# Minibinder substitutions against a Nonomuraea DUF6461 protein

A tryptophan stands out from an acidic loop at the binding site of the target, a DUF6461 domain-containing protein from Nonomuraea. The starting design, a 64-residue minibinder, meets this loop and its neighbors mainly through its second and third helices. All structures here are computed, so read every effect on binding as a prediction rather than a measurement.

Target sequence: MYDLLHEQWLNVCTSFYTVWAEGLDLEETAARIGVNPDDGAVVSLSEITGGIDENPHWRDGAGIVLIGEADDDSWTVSFQVQGGDIAGGDLLARLSADGGRALSIGWNINANHRLQYAVDGDVAVSVPLHEALPHFDEHAAGLSMPDVWNEDGDFPIEEMISTGFLLAQRITGVHLDRYWLRLAHTRFVLPY

Starting binder sequence: PTLEEEVEQMTIEELEKLNKEWKKITLNHASRLKPKGLPIDDKQNELNDIFEIVAEELMKKRAQ

Here is the predicted structure of the unmutated complex.
């Protein structure tokens, strides 16, 4: 997963936030995020990160969110590549409020990395990503995190993020692959 | 020449290599501050600024 995301946009982005929301369609997810569902544009992730003509100012603080639906429509997956932080606990509480679940993973170039998980309006887990596994015993079986604070080596972003996304796949049942990530989804611009 | 002028002369492949290395350096610096409870320092801000300059030029060239 990390290598695939890196090929598309992580090589030009300072931050990355992913949110999974159970039981919502694209329109409801957009509304709870705080955007008008009618303002979306159908684009691919590579079109956003390529800095193509439509958004030369996305690095000037405007938030950009891409919302897609899982293959079975049981979850939506939202990516924010720049701007604010849609992965916050308040949003996850709103996304999960009607008996659903919401999960988020985020990181930035300043080594701020976090996993959050909400159930039925309550944020049940909010921890640094490398500390997430003990909170999900059955879903974390056989997974391990790298030593992220080893001053003798490079920060193990690739291993940490890939393990985090594997955990998310086990929690949600959503399988994100190269084909799904290359599809066009719906982009929104957030005010900041 | 300025950094902006230098990166303008680079190919996409050169910028991708530079950006990958710079991101690693920047993340490694942050990872030394965070366990010590230290805030973002001036060096971290400088590294972030350079990363953004390189990334912006890379995105401009990809759009051409």
């Amino acid at each position: 997963m990390y290598d695939l995301l890196h090929e598309q946009w992580l090589n030009v982005c300072t931050s990355f936030y992913t949110v999974w929301a159970e039981g919502l369609d694209l329109e409801e997810t957009a509304a709870r995020i705080g955007v008008n569902p009618d303002d979306g544009a159908v684009v691919s992730l590579s079109e956003i990160t390529g800095g193509i003509d439509e958004n030369p100012h996305w690095r000037d603080g405007a938030g950009i969110v891409l919302i897609g639906e899982a293959d079975d429509d049981s979850w939506t997956v939202s990516f924010q590549v720049q701007g604010g932080d849609i992965a916050g606990g308040d949003l996850l509480a709103r996304l999960s409020a009607d008996g659903g679940r919401a999960l988020s993973i985020g990181w930035n170039i300043n080594a701020n990395h976090r996993l959050q998980y909400a159930v039925d309006g309550d944020v049940a887990v909010s921890v640094p990503l490398h500390e997430a596994l003990p909170h999900f015993d059955e879903h974390a079986a056989g997974l391990s995190m790298p030593d992220v604070w080893n001053e003798d080596g490079d920060f193990p972003i690739e291993e940490m993020i890939s393990t985090g996304f594997l955990l998310a796949q086990r929690i949600t049942g959503v399988h994100l692959d190269r084909y799904w990530l290359r599809l066009a989804h719906t982009r929104f611009v957030l005010p900041y | 020449p300025t950094l902006e002028e230098e990166v303008e002369q680079m190919t996409i492949e050169e910028l991708e290599k530079l950006n990958k290395e710079w991101k690693k350096i920047t993340l490694n610096h942050a990872s030394r501050l965070k366990p010590k409870g230290l805030p973002i320092d001036d060096k971290q801000n400088e590294l972030n600024d350079i990363f953004e300059i390189v990334a912006e030029e890379l995105m401009k060239k990809r759009a051409q």

Each candidate is made by substitution in the incumbent, the best binder design so far, and is compared with it.

1. The substitution p.Gln44Leu replaces a helix 3 glutamine that hydrogen-bonds to target Asn110. The candidate scores far below the starting design, which remains the incumbent. The model cannot place this variant on the target reliably, so there are no leucine contacts to interpret.

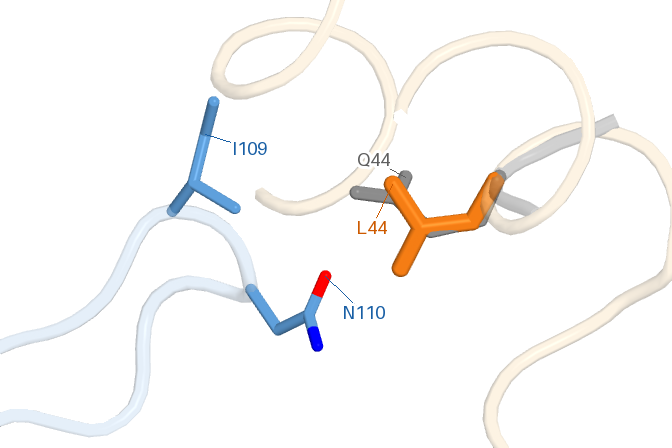
The p.Gln44Leu variant is laid onto the earlier design's pose near target Ile109 and Asn110, with the old side chain gray, the new one orange and target residues blue. These views use one predicted model apiece and draw its polar contacts as dashes; only those that persist from model to model count as bonds in the text.

2. In helix 2, p.Pro35Met changes a proline resting against target Trp149. This candidate is expected to be a stronger binder and becomes the incumbent. Methionine keeps that contact and reaches target Glu151. Elsewhere, binder Glu52 meets target Thr14, while binder Lys34 leaves the tryptophan and Gln44 loses its hydrogen bond. Longer reach may help, as may removing a proline from a helix.

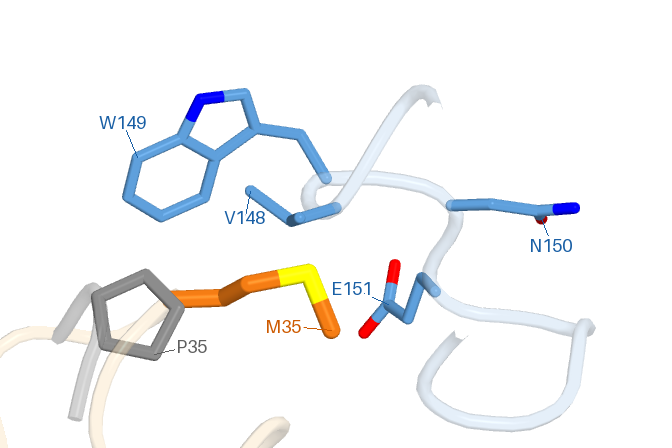
The site of p.Pro35Met is shown with target Val148, Trp149, Asn150 and Glu151.

3. With p.Phe51Leu, helix 3 gives up a ring that lies across target Val12, Cys13, Thr14 and Ile109. The candidate scores about level with the incumbent, and Phe51 stays. Leucine still touches target Thr14 and Ile109, suggesting that a smaller hydrophobic group can do much of the same work.

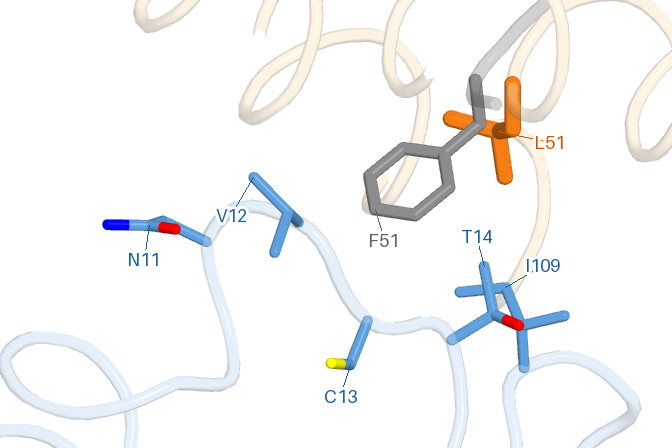
Target residues Asn11 through Thr14 and Ile109 surround p.Phe51Leu.

4. Two helix 2 substitutions come together, p.Leu27Trp and p.Lys34Met. The leucine sits among target Ile109, Ala111, Phe155 and Ile157, and the lysine touches target Ala111 and hydrogen-bonds to Asn112. The pair is inferior by the score and is dropped. Tryptophan trades target Ile109 for Trp107, His113 and Met160, while methionine only grazes the surface. Crowding by the ring or loss of the hydrogen bond could be responsible, but the effects cannot be separated.

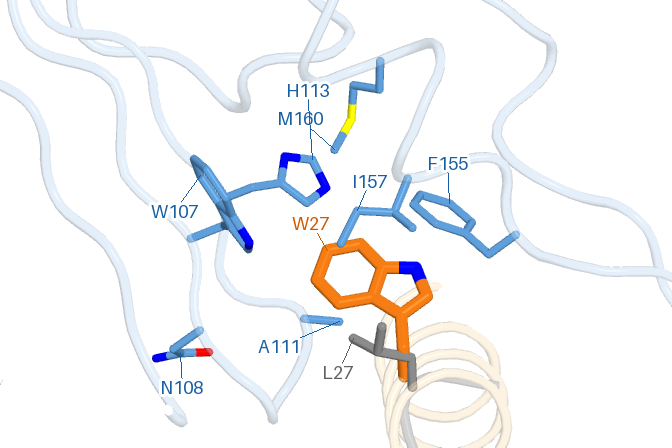
A close-up shows p.Leu27Trp among target residues including Trp107, His113, Phe155 and Met160.

5. Also in helix 2, p.Leu18Glu accompanies p.Lys23Glu. The leucine has no lasting target contact, and the lysine hydrogen-bonds to the backbone of target Leu10. The candidate scores above the incumbent, so both substitutions carry forward. Binder Glu23 now hydrogen-bonds to target Tyr2, while Glu18 finds no regular partner. The new bond is a plausible cause, though an effect of Glu18 on the binder itself cannot be excluded.

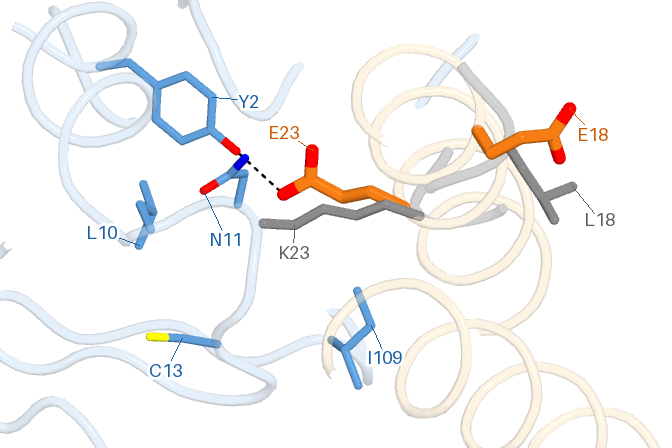
The p.Lys23Glu and p.Leu18Glu pair is shown with target Tyr2, Leu10, Asn11, Cys13 and Ile109.

6. The substitution p.Thr26Val swaps a hydroxyl for a methyl on a helix 2 residue that just brushes target Ile109. A weaker binder is expected, and Thr26 is retained. Valine sits more firmly against the isoleucine, but binder Lys34 loses a hydrogen bond to the backbone of target Ala111. These small changes leave the cause unclear.

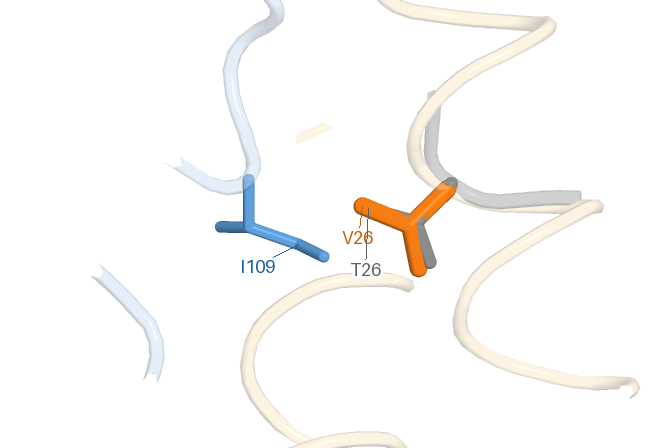
Target Ile109 is drawn beside p.Thr26Val.

7. In the incumbent, Gln44 only skims target Ile109 and Asn110, and p.Gln44Arg puts a longer, positively charged side chain there. The result is far inferior by the score and is discarded. Arginine hydrogen-bonds to target Asn110, but binder Asn48 loses its own bond to that residue, and binder Glu52 leaves target Thr14. Accommodating arginine may disturb how helix 3 sits.

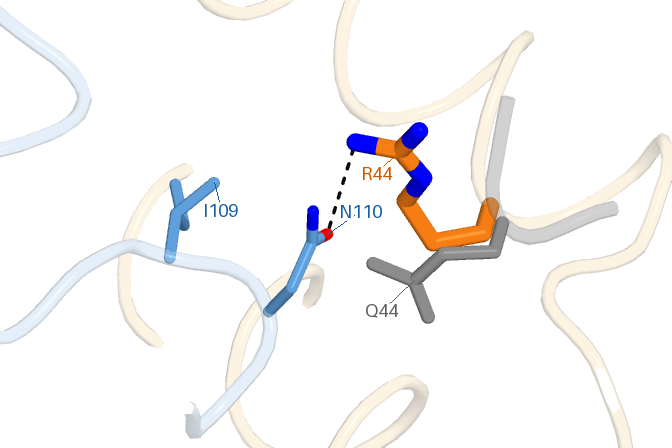
The view shows p.Gln44Arg beside target Ile109 and Asn110.

8. An aromatic ring replaces the same lightly touching glutamine in p.Gln44Phe. This candidate scores below the incumbent and is set aside. Phenylalanine lies against target Ile109 and Asn110, yet the same contacts of binder Asn48 and Glu52 disappear. Added local contact again seems to come at a cost farther along the helix.

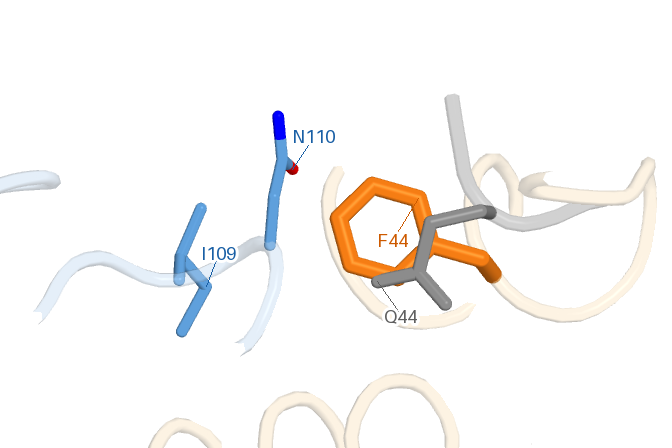
Target Ile109 and Asn110 are drawn with p.Gln44Phe.

9. The substitution p.Gln44Leu recurs, now in a background where the glutamine merely brushes target Ile109 and Asn110. It is expected to give a far weaker binder, so Gln44 stays. Leucine hardly reaches target Asn110, and binder Met35, Ile40 and Glu52 lose contact with target Asn150, Asn110 and Thr14, respectively. Taken together, the replacements suggest that this position suits a neutral polar side chain, although glutamine's sparse contacts do not explain such large penalties.

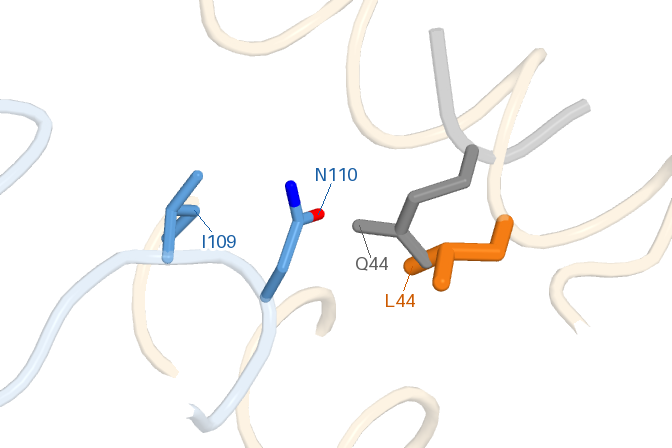
A close-up shows p.Gln44Leu near target Ile109 and Asn110.

10. In helix 2, p.Asn28Leu removes an amide that rests on target Asp154 and hydrogen-bonds both to it and to the backbone of Phe155. The candidate scores far below the incumbent and is dropped. Leucine only grazes target Gly153 and Phe155, and binder Lys24 loses its contact with the aspartate. The likely problem is that a hydrocarbon side chain cannot satisfy the loop's polar groups.

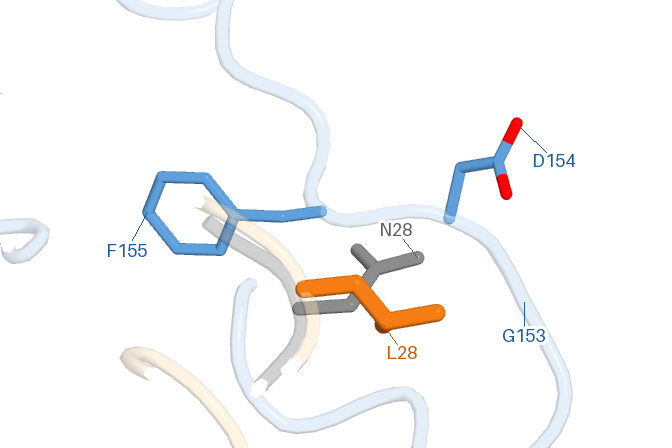
Target Gly153, Asp154 and Phe155 appear alongside p.Asn28Leu.

11. One helical turn away, p.Lys24Asn shortens a side chain that lies against target Asp154. By the score this candidate is inferior, leaving Lys24 in place. Asparagine scarcely reaches the aspartate, so lysine's length, and perhaps its positive charge, appear useful beside this acidic loop.

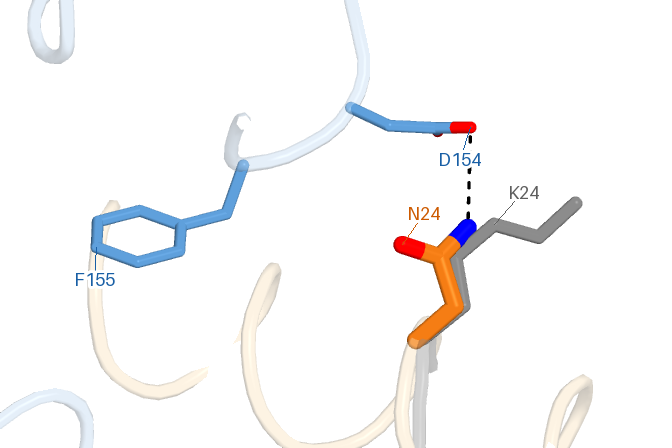
The site of p.Lys24Asn is shown with target Asp154 and Phe155.

12. This candidate combines p.Asn19Thr in helix 2 with p.Ala55Phe in helix 3. The asparagine touches target Asn11 and hydrogen-bonds to its backbone, while the alanine rests on target Val12. The combination is expected to be a weaker binder, and neither substitution is kept. Threonine makes no consistent contact, phenylalanine meets target Asn11 instead of Val12, and binder Met59 also loses that valine. Either the missing bond or the added bulk may be at fault.

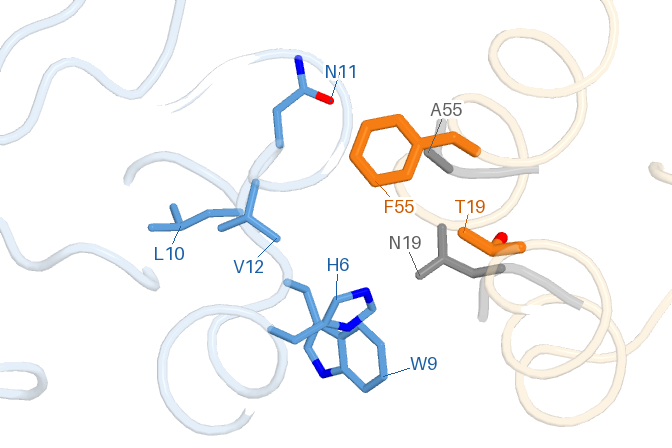
The p.Ala55Phe and p.Asn19Thr pair appears with target His6 and Trp9 through Val12.

13. With p.Ser31Lys, a long cationic side chain replaces a helix 2 serine touching target Phe155. The candidate is superior by the score and becomes the incumbent. Lysine lies along target Trp149 and Phe155, hydrogen-bonding to the Asn150 side chain and the backbones of Asn150 and Gly153. Its carbon chain probably suits the rings while its amine engages the loop's oxygens, outweighing the bonds to target backbone that binder Arg32 and Lys34 lose.

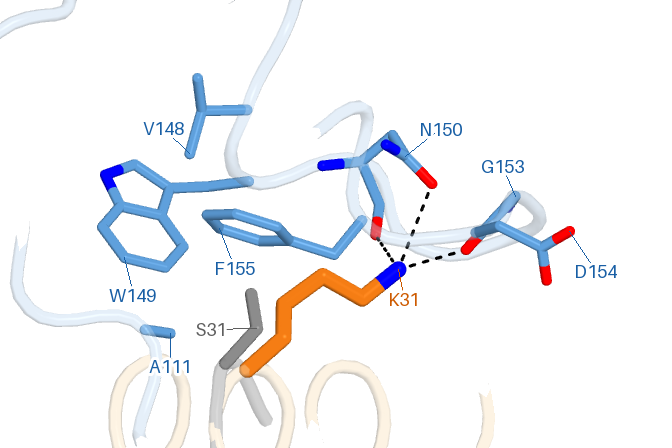
Target residues including Trp149, Asn150, Gly153 and Phe155 surround p.Ser31Lys.

14. In helix 3, p.Asn48Val replaces an asparagine that hydrogen-bonds to target Asn110. It scores above the incumbent and carries forward. Valine gives up the bond and settles against target Ile109, so hydrophobic contact seems worth more here. Loss of this same bond is therefore a doubtful explanation for candidates 7 and 8.

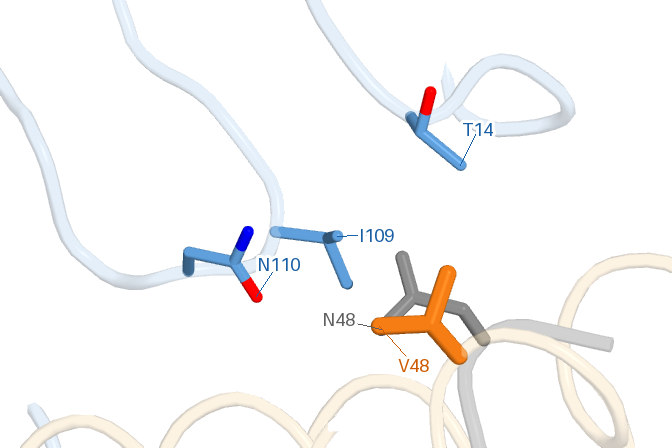
The view shows p.Asn48Val with target Thr14, Ile109 and Asn110.

15. The substitution p.Lys34Phe changes a helix 2 lysine that now touches target Ala111, Asn112 and Trp149 and hydrogen-bonds to Asn112. The candidate is expected to be a weaker binder and is not kept. Phenylalanine retains only the tryptophan contact, which apparently does not make up for the missing polar link.

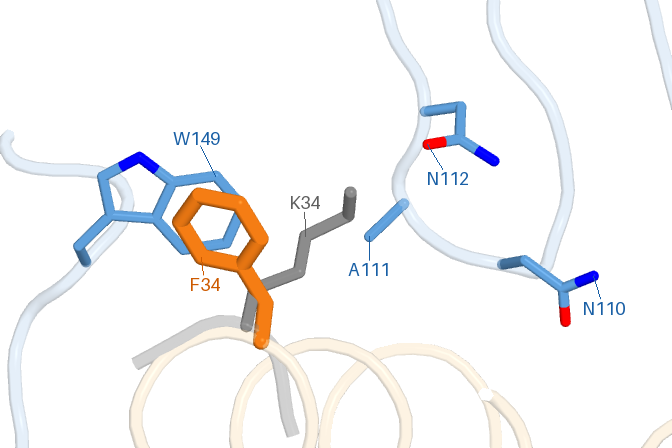
Target Asn110, Ala111, Asn112 and Trp149 are drawn around p.Lys34Phe.

16. The same lysine, bridging target Asn112 and Trp149, becomes a neutral amide in p.Lys34Gln. The score is essentially unchanged, and the incumbent stands. Glutamine touches the tryptophan and hydrogen-bonds to the backbones of target Asn110 and Ala111. Alongside the nonpolar replacements, this suggests that hydrogen bonding matters more here than charge.

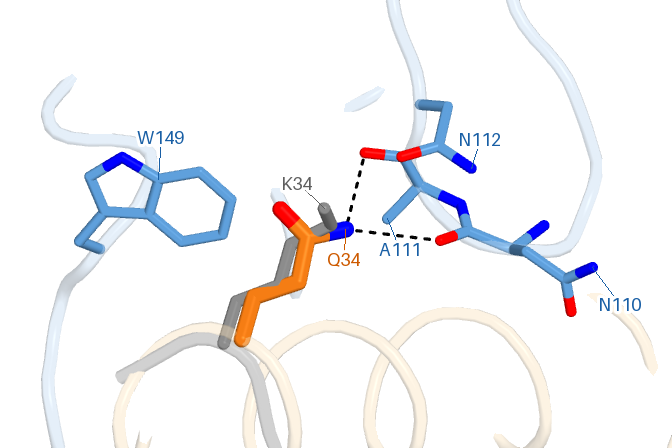
A close-up shows p.Lys34Gln with target Asn110, Ala111, Asn112 and Trp149.

17. In helix 2, p.Glu23Phe replaces the glutamate that now hydrogen-bonds to target Tyr2 and His6 and touches Ile109. Predicted binding is about the same, so Glu23 remains. Phenylalanine contacts target Ile109 and Ile157, while binder Leu27 and Val48 lose touch with the former. The new hydrophobic contact may roughly offset what is given up.

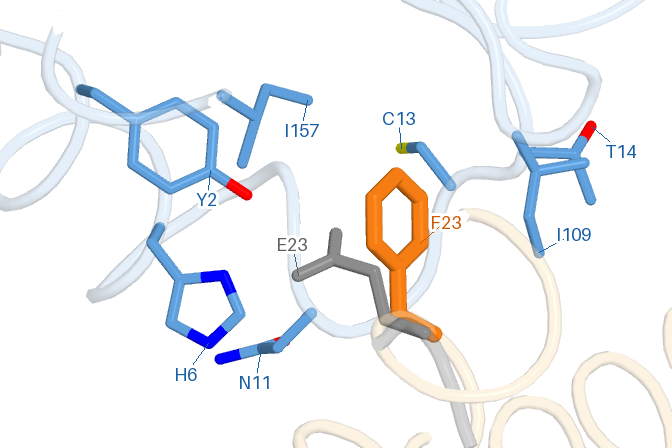
The site of p.Glu23Phe is shown with target residues including Tyr2, His6, Ile109 and Ile157.

The best design overall is candidate 14, which carries p.Leu18Glu, p.Lys23Glu, p.Ser31Lys, p.Pro35Met and p.Asn48Val. It scores far above the starting design, and its interface is predicted with confidence.

Final binder sequence: PTLEEEVEQMTIEELEKENKEWEKITLNHAKRLKMKGLPIDDKQNELVDIFEIVAEELMKKRAQ

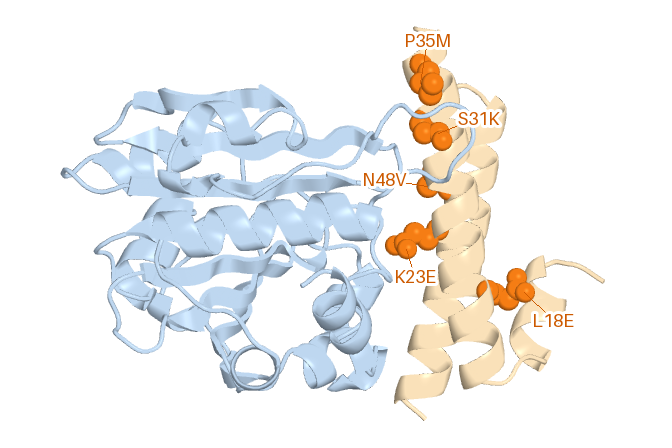
The whole final complex shows the target in pale blue and the binder in pale orange, with side chains that differ from the start as orange spheres.

At the target loop from Trp149 to Phe155, the predictions favor a binder that both covers the aromatic rings and supplies hydrogen bonds. Binder Lys31 does both, Met35 adds flexible hydrophobic contact, and Asn28 and Lys24 provide an amide and a long positive side chain beside target Asp154.

Around target Ile109, they favor hydrophobic side chains at binder positions 27, 48 and 51, bordered by Thr26, Gln44 and a hydrogen-bonding lysine or glutamine at 34. Binder position 51 accepts phenylalanine or leucine, and 23 accepts glutamate or phenylalanine.

The predictions argue against nonpolar replacements at binder positions 26, 28, 34 and 44, arginine at 44 and the shorter asparagine at 24. Large rings at 27 and 55 also look unfavorable, though each appears only alongside another substitution.